Nanobody mutations at the surface of HPr

The target is the phosphocarrier protein HPr from Clostridia.

Target sequence: MTETINVANIDKVHKNPIAELVQTACQFESHIDISSEGKNINAKSLMGIMAFGLRDGMSVTISAEGNDADKAVETIKKFLIGE

Starting nanobody, numbered sequentially rather than by an antibody scheme: QVQLVESGGGLVQPGGSLRLSCAASRSISGLGFVGWYRQAPGKERESVASHLLPGQLFYADSVKGRFTISRDNAKNTVYLQMNSLKPEDTAVYYCTTISEDGSPRSWGQGTQVTVSS

Predicted complex (target, then binder):
């Protein structure tokens, strides 16, 4: 399952977006990757997300594989677009 | 690979309390994520509570206010304090961890919690 989105309102909507994103991703059994600008990282990696450099306007591709992959991608998408 | 052993399950009356423990074979101070999941017969496994960092906690709506997750790094142990137990809390409870680099996920064997009159 794969989707591409533009990051929006990440700091406005989320108090601690790095930690919250990782916490959210860790709820799913599926493997989840995010990629942008030639970087591809495991969404469950706190170290990886800190280094990823999330910011508004960034084009990010979300991919997941596993039993809950569709739900995982949808949830991460909503997070990154500020919903 | 971290090995996890859950304990503390059992039979309890509605309104009662149990404290589940999850002993880890290695230090948990380097684990990015620790959590408790549960699975009732015929249902999907669901997340109950998790702890990423101090101040970063998750609780399922069905347990919020009744359950508390904690970890004791000195004892390499994760806890789930369960209060005001209801029959719908009956399930096998699993401890899980994910390292700071995001892999691999480790699971325990599970401990049965039964809430019945």
């Amino acid at each position: 399952m794969t989707e591409t989105i533009n990051v929006a309102n990440i700091d406005k909507v989320h108090k601690n977006p790095i930690a919250e994103l990782v916490q959210t991703a860790c709820q799913f059994e599926s493997h989840i990757d995010i990629s942008s600008e030639g970087k591809n990282i495991n969404a469950k990696s706190l170290m990886g997300i800190m280094a990823f450099g999330l910011r508004d306007g960034m084009s990010v591709t979300i991919s997941a594989e596993g039993n809950d992959a569709d739900k995982a991608v949808e949830t991460i998408k909503k997070f990154l677009i500020g919903e | 690979q971290v090995q996890l052993v859950e304990s503390g399950g059992g039979l309890v009356q509605p309104g009662g309390s149990l404290r589940l423990s999850c002993a880890a074979s290695r230090s948990i101070s380097g684990l990015g994520f620790v959590g408790w999941y549960r699975q009732a017969p015929g249902k999907e496994r669901e997340s109950v509570a998790s702890h990423l960092l101090p101040g970063q906690l998750f609780y399922a709506d069905s347990v919020k206010g009744r359950f508390t997750i904690s970890r004791d790094n000195a004892k390499n142990t994760v806890y789930l304090q369960m209060n005001s137990l209801k029959p719908e809390d009956t399930a096998v409870y699993y401890c899980t961890t994910i390292s700071e680099d995001g892999s691999p996920r480790s699971w325990g064997q599970g401990t049965q919690v039964t809430v019945s009159s």

Every structure and every effect on binding described here comes from a computer prediction, not from a measurement.

The first round makes S50L and L52Q in the nanobody's CDR2. The starting design has no reliable placement on HPr, so neither old residue has contacts to report. The predicted effect is negative, and the starting design stays. The mutant cannot be placed reliably either, which leaves no contacts to explain the result.

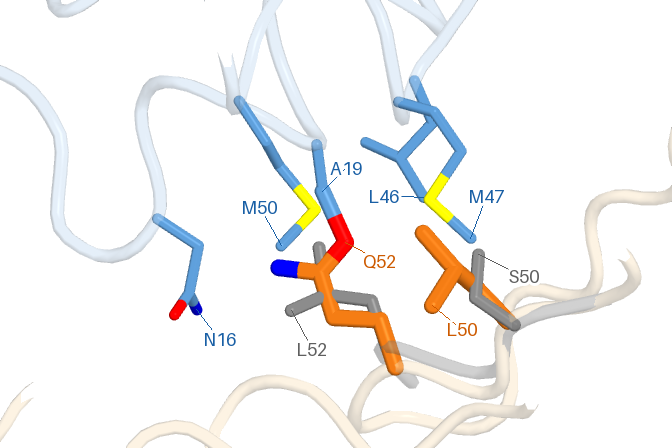
S50L and L52Q near target N16, A19, L46, M47 and M50, with the old binder laid onto the new pose, old side chains in gray, new ones in orange and target residues in blue. Only one of the repeated predictions is pictured each time, with dashes for its possible hydrogen bonds; the discussion ignores those that don't recur across predictions.

Round two makes G32S in CDR1, again with no dependable contacts for the old residue. The predicted effect is positive, and this becomes the best design so far. The nanobody now takes a defined position, yet S32 has no consistent partner on the target. Serine may help by making the loop less flexible than glycine does.

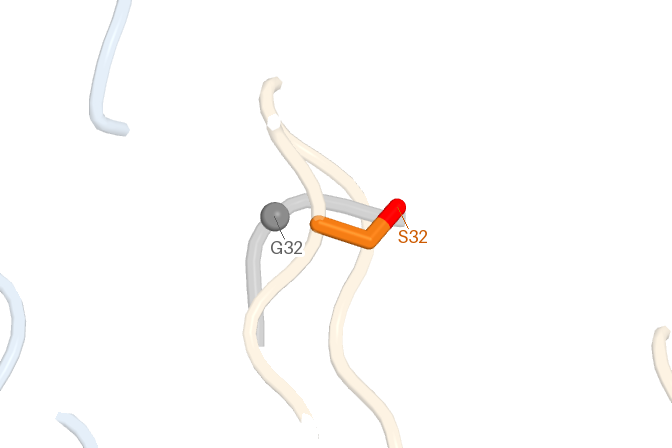
G32S, with no target residue close enough to be drawn.

Next comes R105Q in CDR3. The arginine hydrogen bonds to the backbone of target C26 and F28, while lying near the like charge of target K44. The mutation has a negative predicted effect and is dropped. With glutamine, the nanobody loses its defined position. Arginine's reach and hydrogen bond donors are probably worth more than any repulsion from the lysine costs.

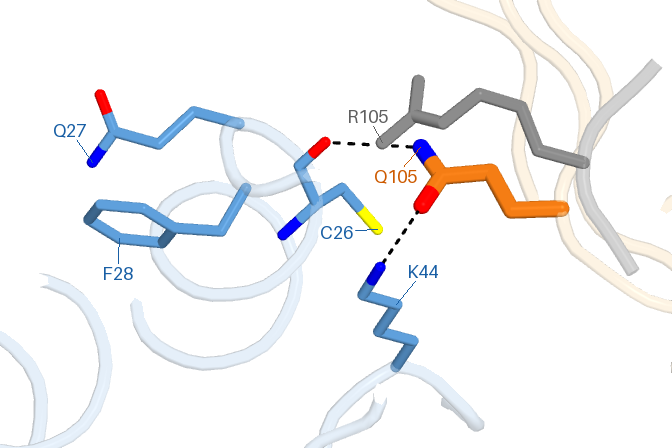
R105Q beside target C26, Q27, F28 and K44.

Round four makes P54L in CDR2, where the proline has no lasting contact with HPr. The predicted effect is strongly positive, and the mutation is carried forward. L54 rests against target L46 and M50, and covering these nonpolar helix residues is the likely benefit. The wider interface shifts too: binder L52 reaches target L46, and binder S32 now hydrogen bonds to the backbone of target K44 and L46. In exchange, hydrogen bonds from binder Y37 to the backbone of target Q27 and from binder S50 to Q27 disappear, as does a salt bridge between binder R45 and target E29.

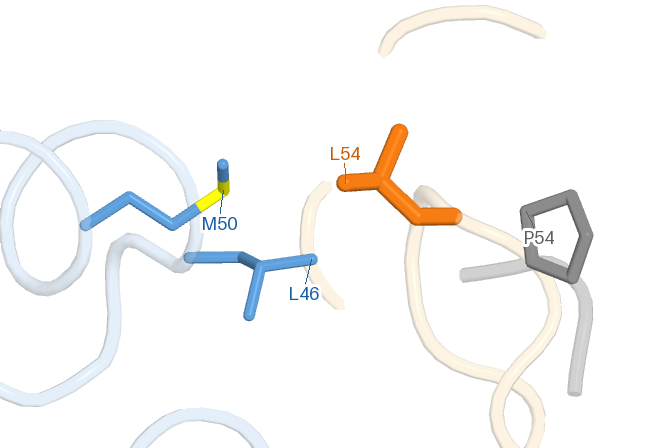
P54L beside target L46 and M50, with the old binder laid onto the new pose.

In round five, Q56A changes a CDR2 glutamine that lies against target A19. Here the predicted effect is strongly negative, so Q56 stays. No trustworthy arrangement of the complex emerges. Since the target residue is itself small, alanine on the binder may be too short to meet it.

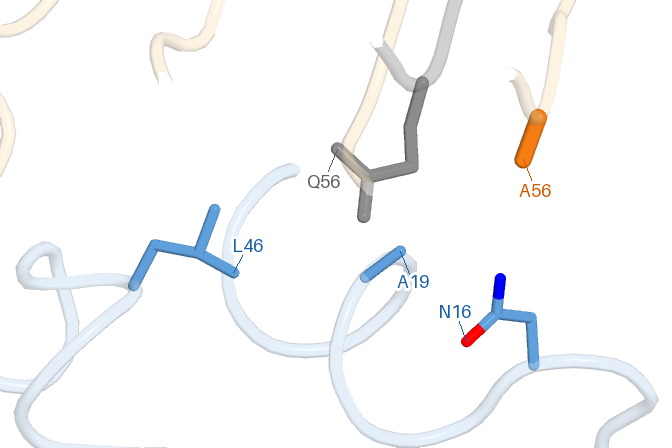
Q56A near target N16, A19 and L46.

Round six pairs S29A in CDR1 with P104T in CDR3. Neither old residue touches HPr consistently. The predicted effect is positive, and both mutations join the best design so far. The new residues also lack regular contacts, but their surroundings adjust. Binder E100 trades its earlier contacts with target S45 for a hydrogen bond from its own backbone, the backbone of binder G102 bonds to target N42, and binder L53 leaves target L46. An indirect effect on loop shape is plausible, though neither mutation can be credited alone.

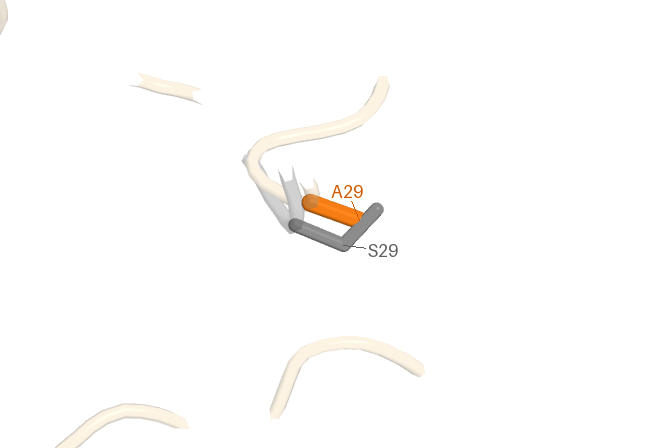
S29A, with no target residue near enough to be shown.

Round seven combines G102A and R105Q in CDR3. The glycine's backbone bonds to target N42, and the arginine bonds to the backbone of target C26, close to K44. The pair has a strongly negative predicted effect and is discarded. The nanobody's placement becomes uncertain. R105Q was already unfavorable alone, and alanine may add strain to the loop, but its share is not isolated.

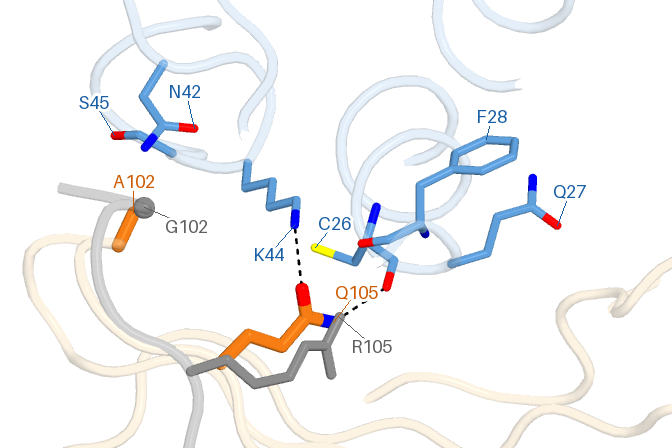
G102A and R105Q with target C26, Q27, F28, N42, K44 and S45.

The next mutation, S32F, replaces the CDR1 serine that hydrogen bonds to the backbone of target K44 and L46. Its predicted effect is strongly negative, and serine is retained. The model no longer settles on a binding position. Phenylalanine has no hydroxyl to offer, and its ring is probably too bulky so close to the target's main chain.

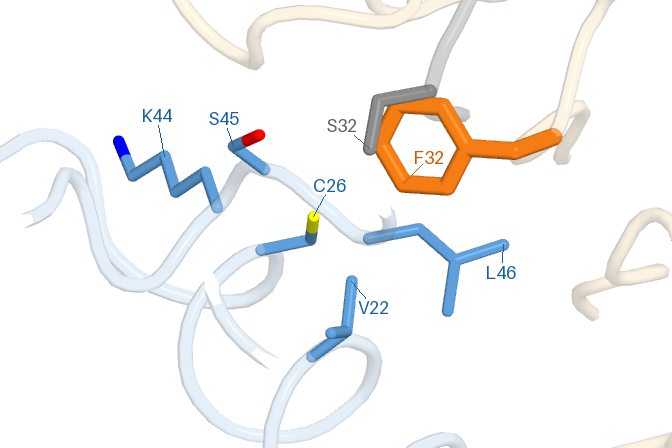
S32F among target V22, C26, K44, S45 and L46.

Round nine makes F33N in CDR1 and G102P in CDR3. F33 sits against target C26, while the G102 backbone bonds to target N42. Together they have a strongly negative predicted effect, and neither is kept. N33 still touches C26 and adds a hydrogen bond to target Q23, but P102 loses its hold on HPr, and binder E100 rearranges around target S45 and L46. Proline restricts the backbone and lacks an amide hydrogen, while asparagine gives up nonpolar surface. Either could account for the result.

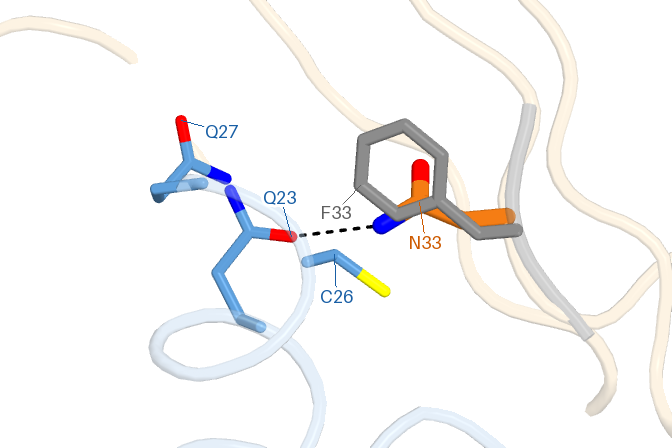
F33N beside target Q23, C26 and Q27.

Round ten brings S32N in CDR1 and S103D in CDR3. S32 bonds to the backbone of target K44 and L46, and S103 only grazes target N42. The predicted effect is strongly negative, leaving the best design so far unchanged. N32 keeps the backbone bonds and touches target S45, and D103 hydrogen bonds to N42. However, binder L52 loses target L46 and binder I98 loses target K44. The added polar contacts may not repay that lost packing.

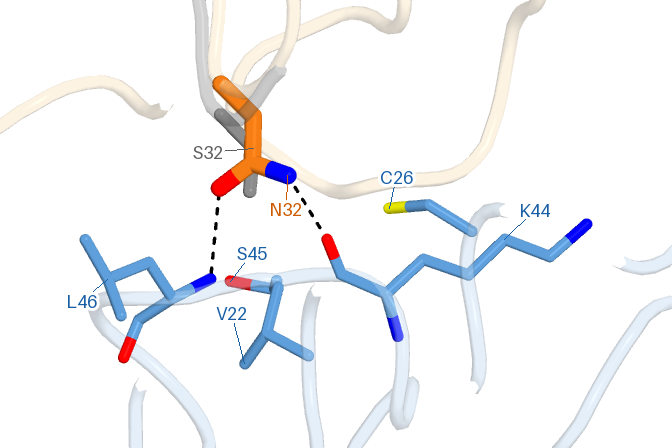
S32N among target V22, C26, K44, S45 and L46.

In round eleven, S32G returns the starting glycine to the position that bonds to the backbone of target K44 and L46. The predicted effect is negative, so S32 remains. Glycine makes no stable contact, and binder L52 and I98 again part from target L46 and K44, respectively. Taken together, the variants suggest that this spot suits a small side chain able to hydrogen bond.

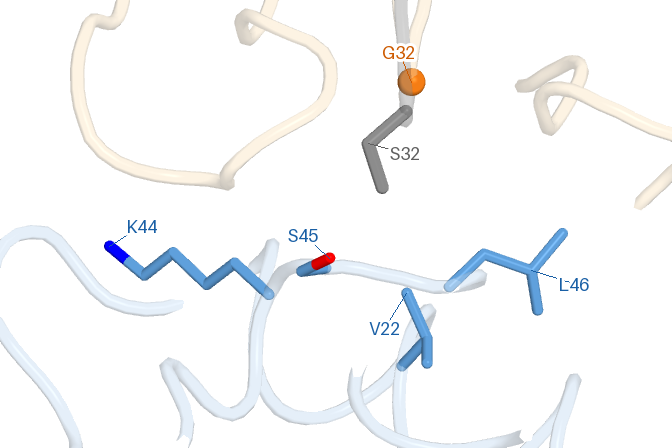
S32G near target V22, K44, S45 and L46.

Round twelve makes F58L in CDR2, where the ring lies across target A19, E20 and Q23 on a helix. This gives a strongly negative predicted effect and is set aside. Leucine touches the same residues, but binder Y37 and S47 in the framework lose their hydrogen bonds to target Q27, while binder S47 and F33 gain contacts with Q23. The broad, flat ring may hold the framework in register along the helix in a way leucine cannot.

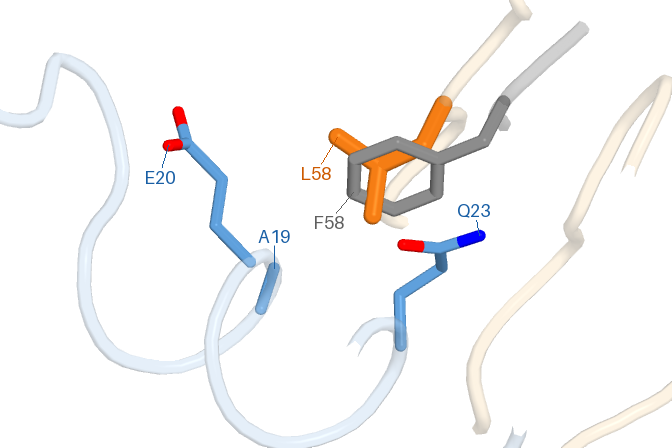
F58L beside target A19, E20 and Q23.

R105L follows, changing the CDR3 arginine that bonds to the backbone of target C26 near K44. The predicted effect is strongly negative, and arginine stays. As with glutamine, the complex has no dependable geometry. Both replacements remove the like charge without helping, which supports the inference that arginine's bond to the backbone matters more.

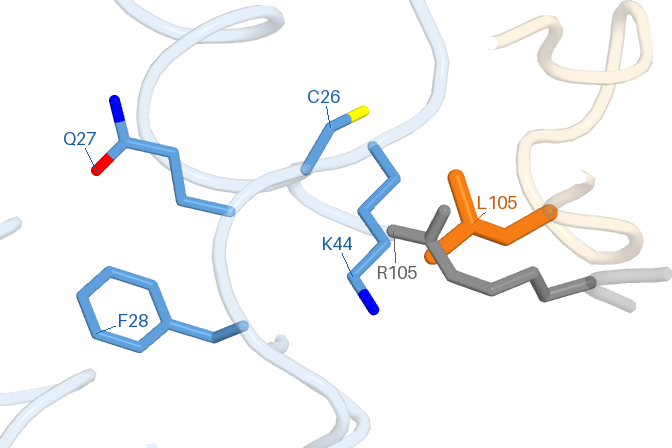
R105L beside target C26, Q27, F28 and K44.

Round fourteen makes F33L at the CDR1 position resting on target C26. The predicted effect is about neutral, and the best design so far keeps F33. Leucine preserves the C26 contact. Binder S47 loses its bond to target Q27, and binder I98 and R105 both move away from target K44, giving up packing but easing a like-charge encounter. A sizable nonpolar side chain seems sufficient here, aromatic or not.

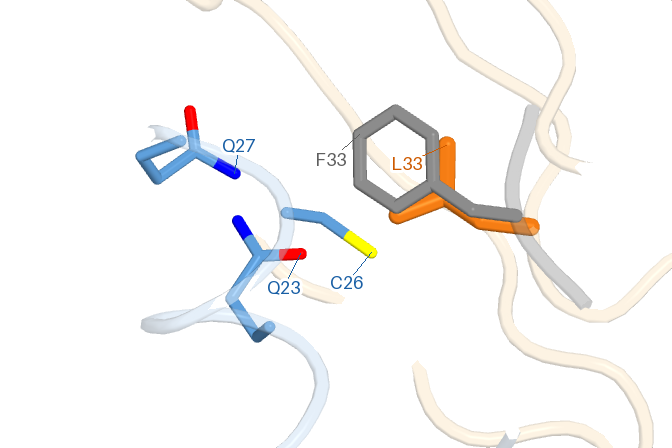
F33L beside target Q23, C26 and Q27.

Round fifteen combines S50H and Q56F in CDR2. The serine hydrogen bonds to target Q23, and the glutamine leans on target A19. For the pair, the predicted effect is negative, and both are dropped. H50 keeps the Q23 bond, and F56 spreads over target N16, A19 and L46. Meanwhile, binder L52 exchanges target L46 for Q23, and binder S47 loses target Q27. The larger side chains may displace useful neighbors, though their separate effects are unknown.

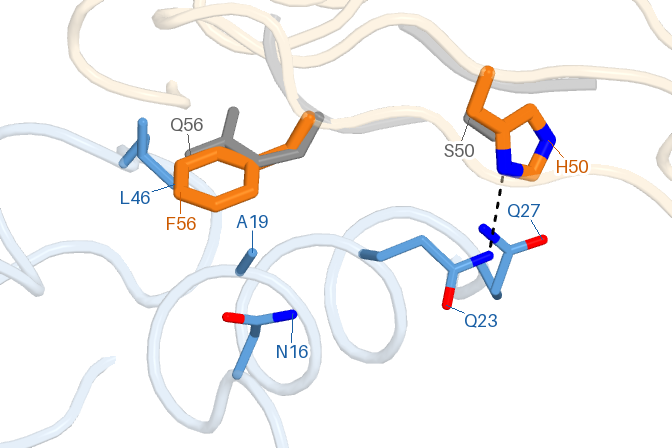
S50H and Q56F with target N16, A19, Q23, Q27 and L46.

In round sixteen, Q56P replaces that same glutamine next to target A19. A strongly negative predicted effect follows, so Q56 is kept. Proline still meets A19, but binder L54 comes off target L46 and M50. The rigid residue probably reshapes CDR2 and draws the leucine away from its hydrophobic patch.

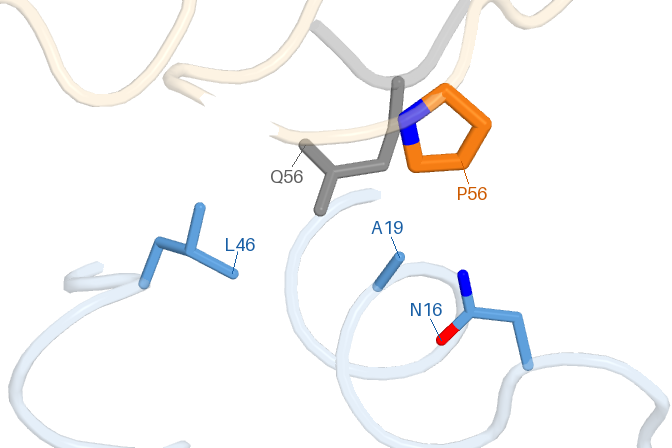
Q56P near target N16, A19 and L46.

Round seventeen makes F58L in CDR2 with D101H in CDR3. F58 covers target A19, E20 and Q23, whereas D101 only brushes target N42 and S45. The predicted effect is strongly negative, and the pair is rejected. H101 remains peripheral, and L58 keeps its helix contacts, but binder Y37 and S47 again lose target Q27. This repeats the pattern of F58L alone, which is likely enough to explain the outcome.

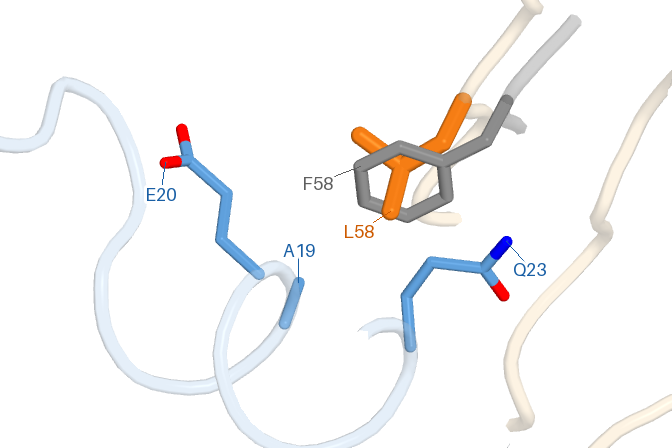
F58L with target A19, E20 and Q23.

The best design overall is the one from round six, carrying S29A, G32S, P54L and P104T. Its predicted binding is far better than that of the start, and its interface is modelled with confidence.

Final sequence: QVQLVESGGGLVQPGGSLRLSCAASRSIAGLSFVGWYRQAPGKERESVASHLLLGQLFYADSVKGRFTISRDNAKNTVYLQMNSLKPEDTAVYYCTTISEDGSTRSWGQGTQVTVSS

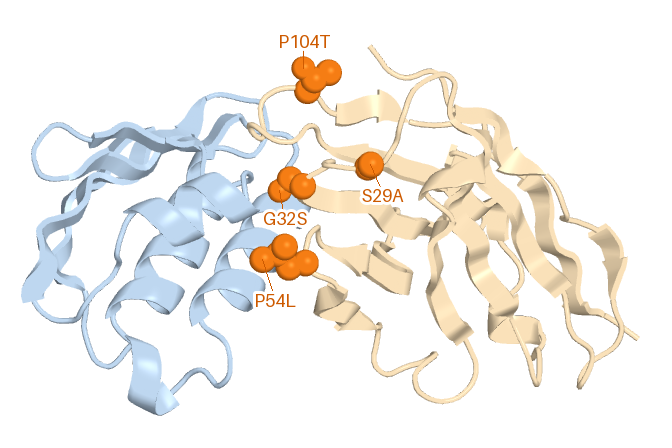
The whole final complex, with the target in pale blue, the binder in pale orange and side chains that differ from the start as orange spheres.

On this target, the predictions favor a binder that covers the hydrophobic patch at target L46, M47 and M50 with nonpolar side chains, here binder L52, L53 and L54, with the clearest evidence for L54. Along the helix spanning target A19 to Q27, they favor an aromatic ring at binder position 58, glutamine at 56, and phenylalanine or leucine at 33. Binder S50 supplies a hydrogen bond to target Q23, and binder Y37 and S47 do the same for target Q27.

Backbone hydrogen bonds appear to matter as well. The predictions prefer serine at binder position 32 against the main chain of target K44 and L46, and arginine at 105 against that of target C26, despite the nearby lysine. Glycine at binder position 102, facing target N42, looks worth keeping, although it is changed only alongside other mutations. The changes to avoid are bulk or glycine at 32, alanine or proline at 56, leucine at 58, and glutamine or leucine at 105. More generally, a mutation that keeps or adds contacts of its own can still lower predicted binding when its neighbors lose theirs.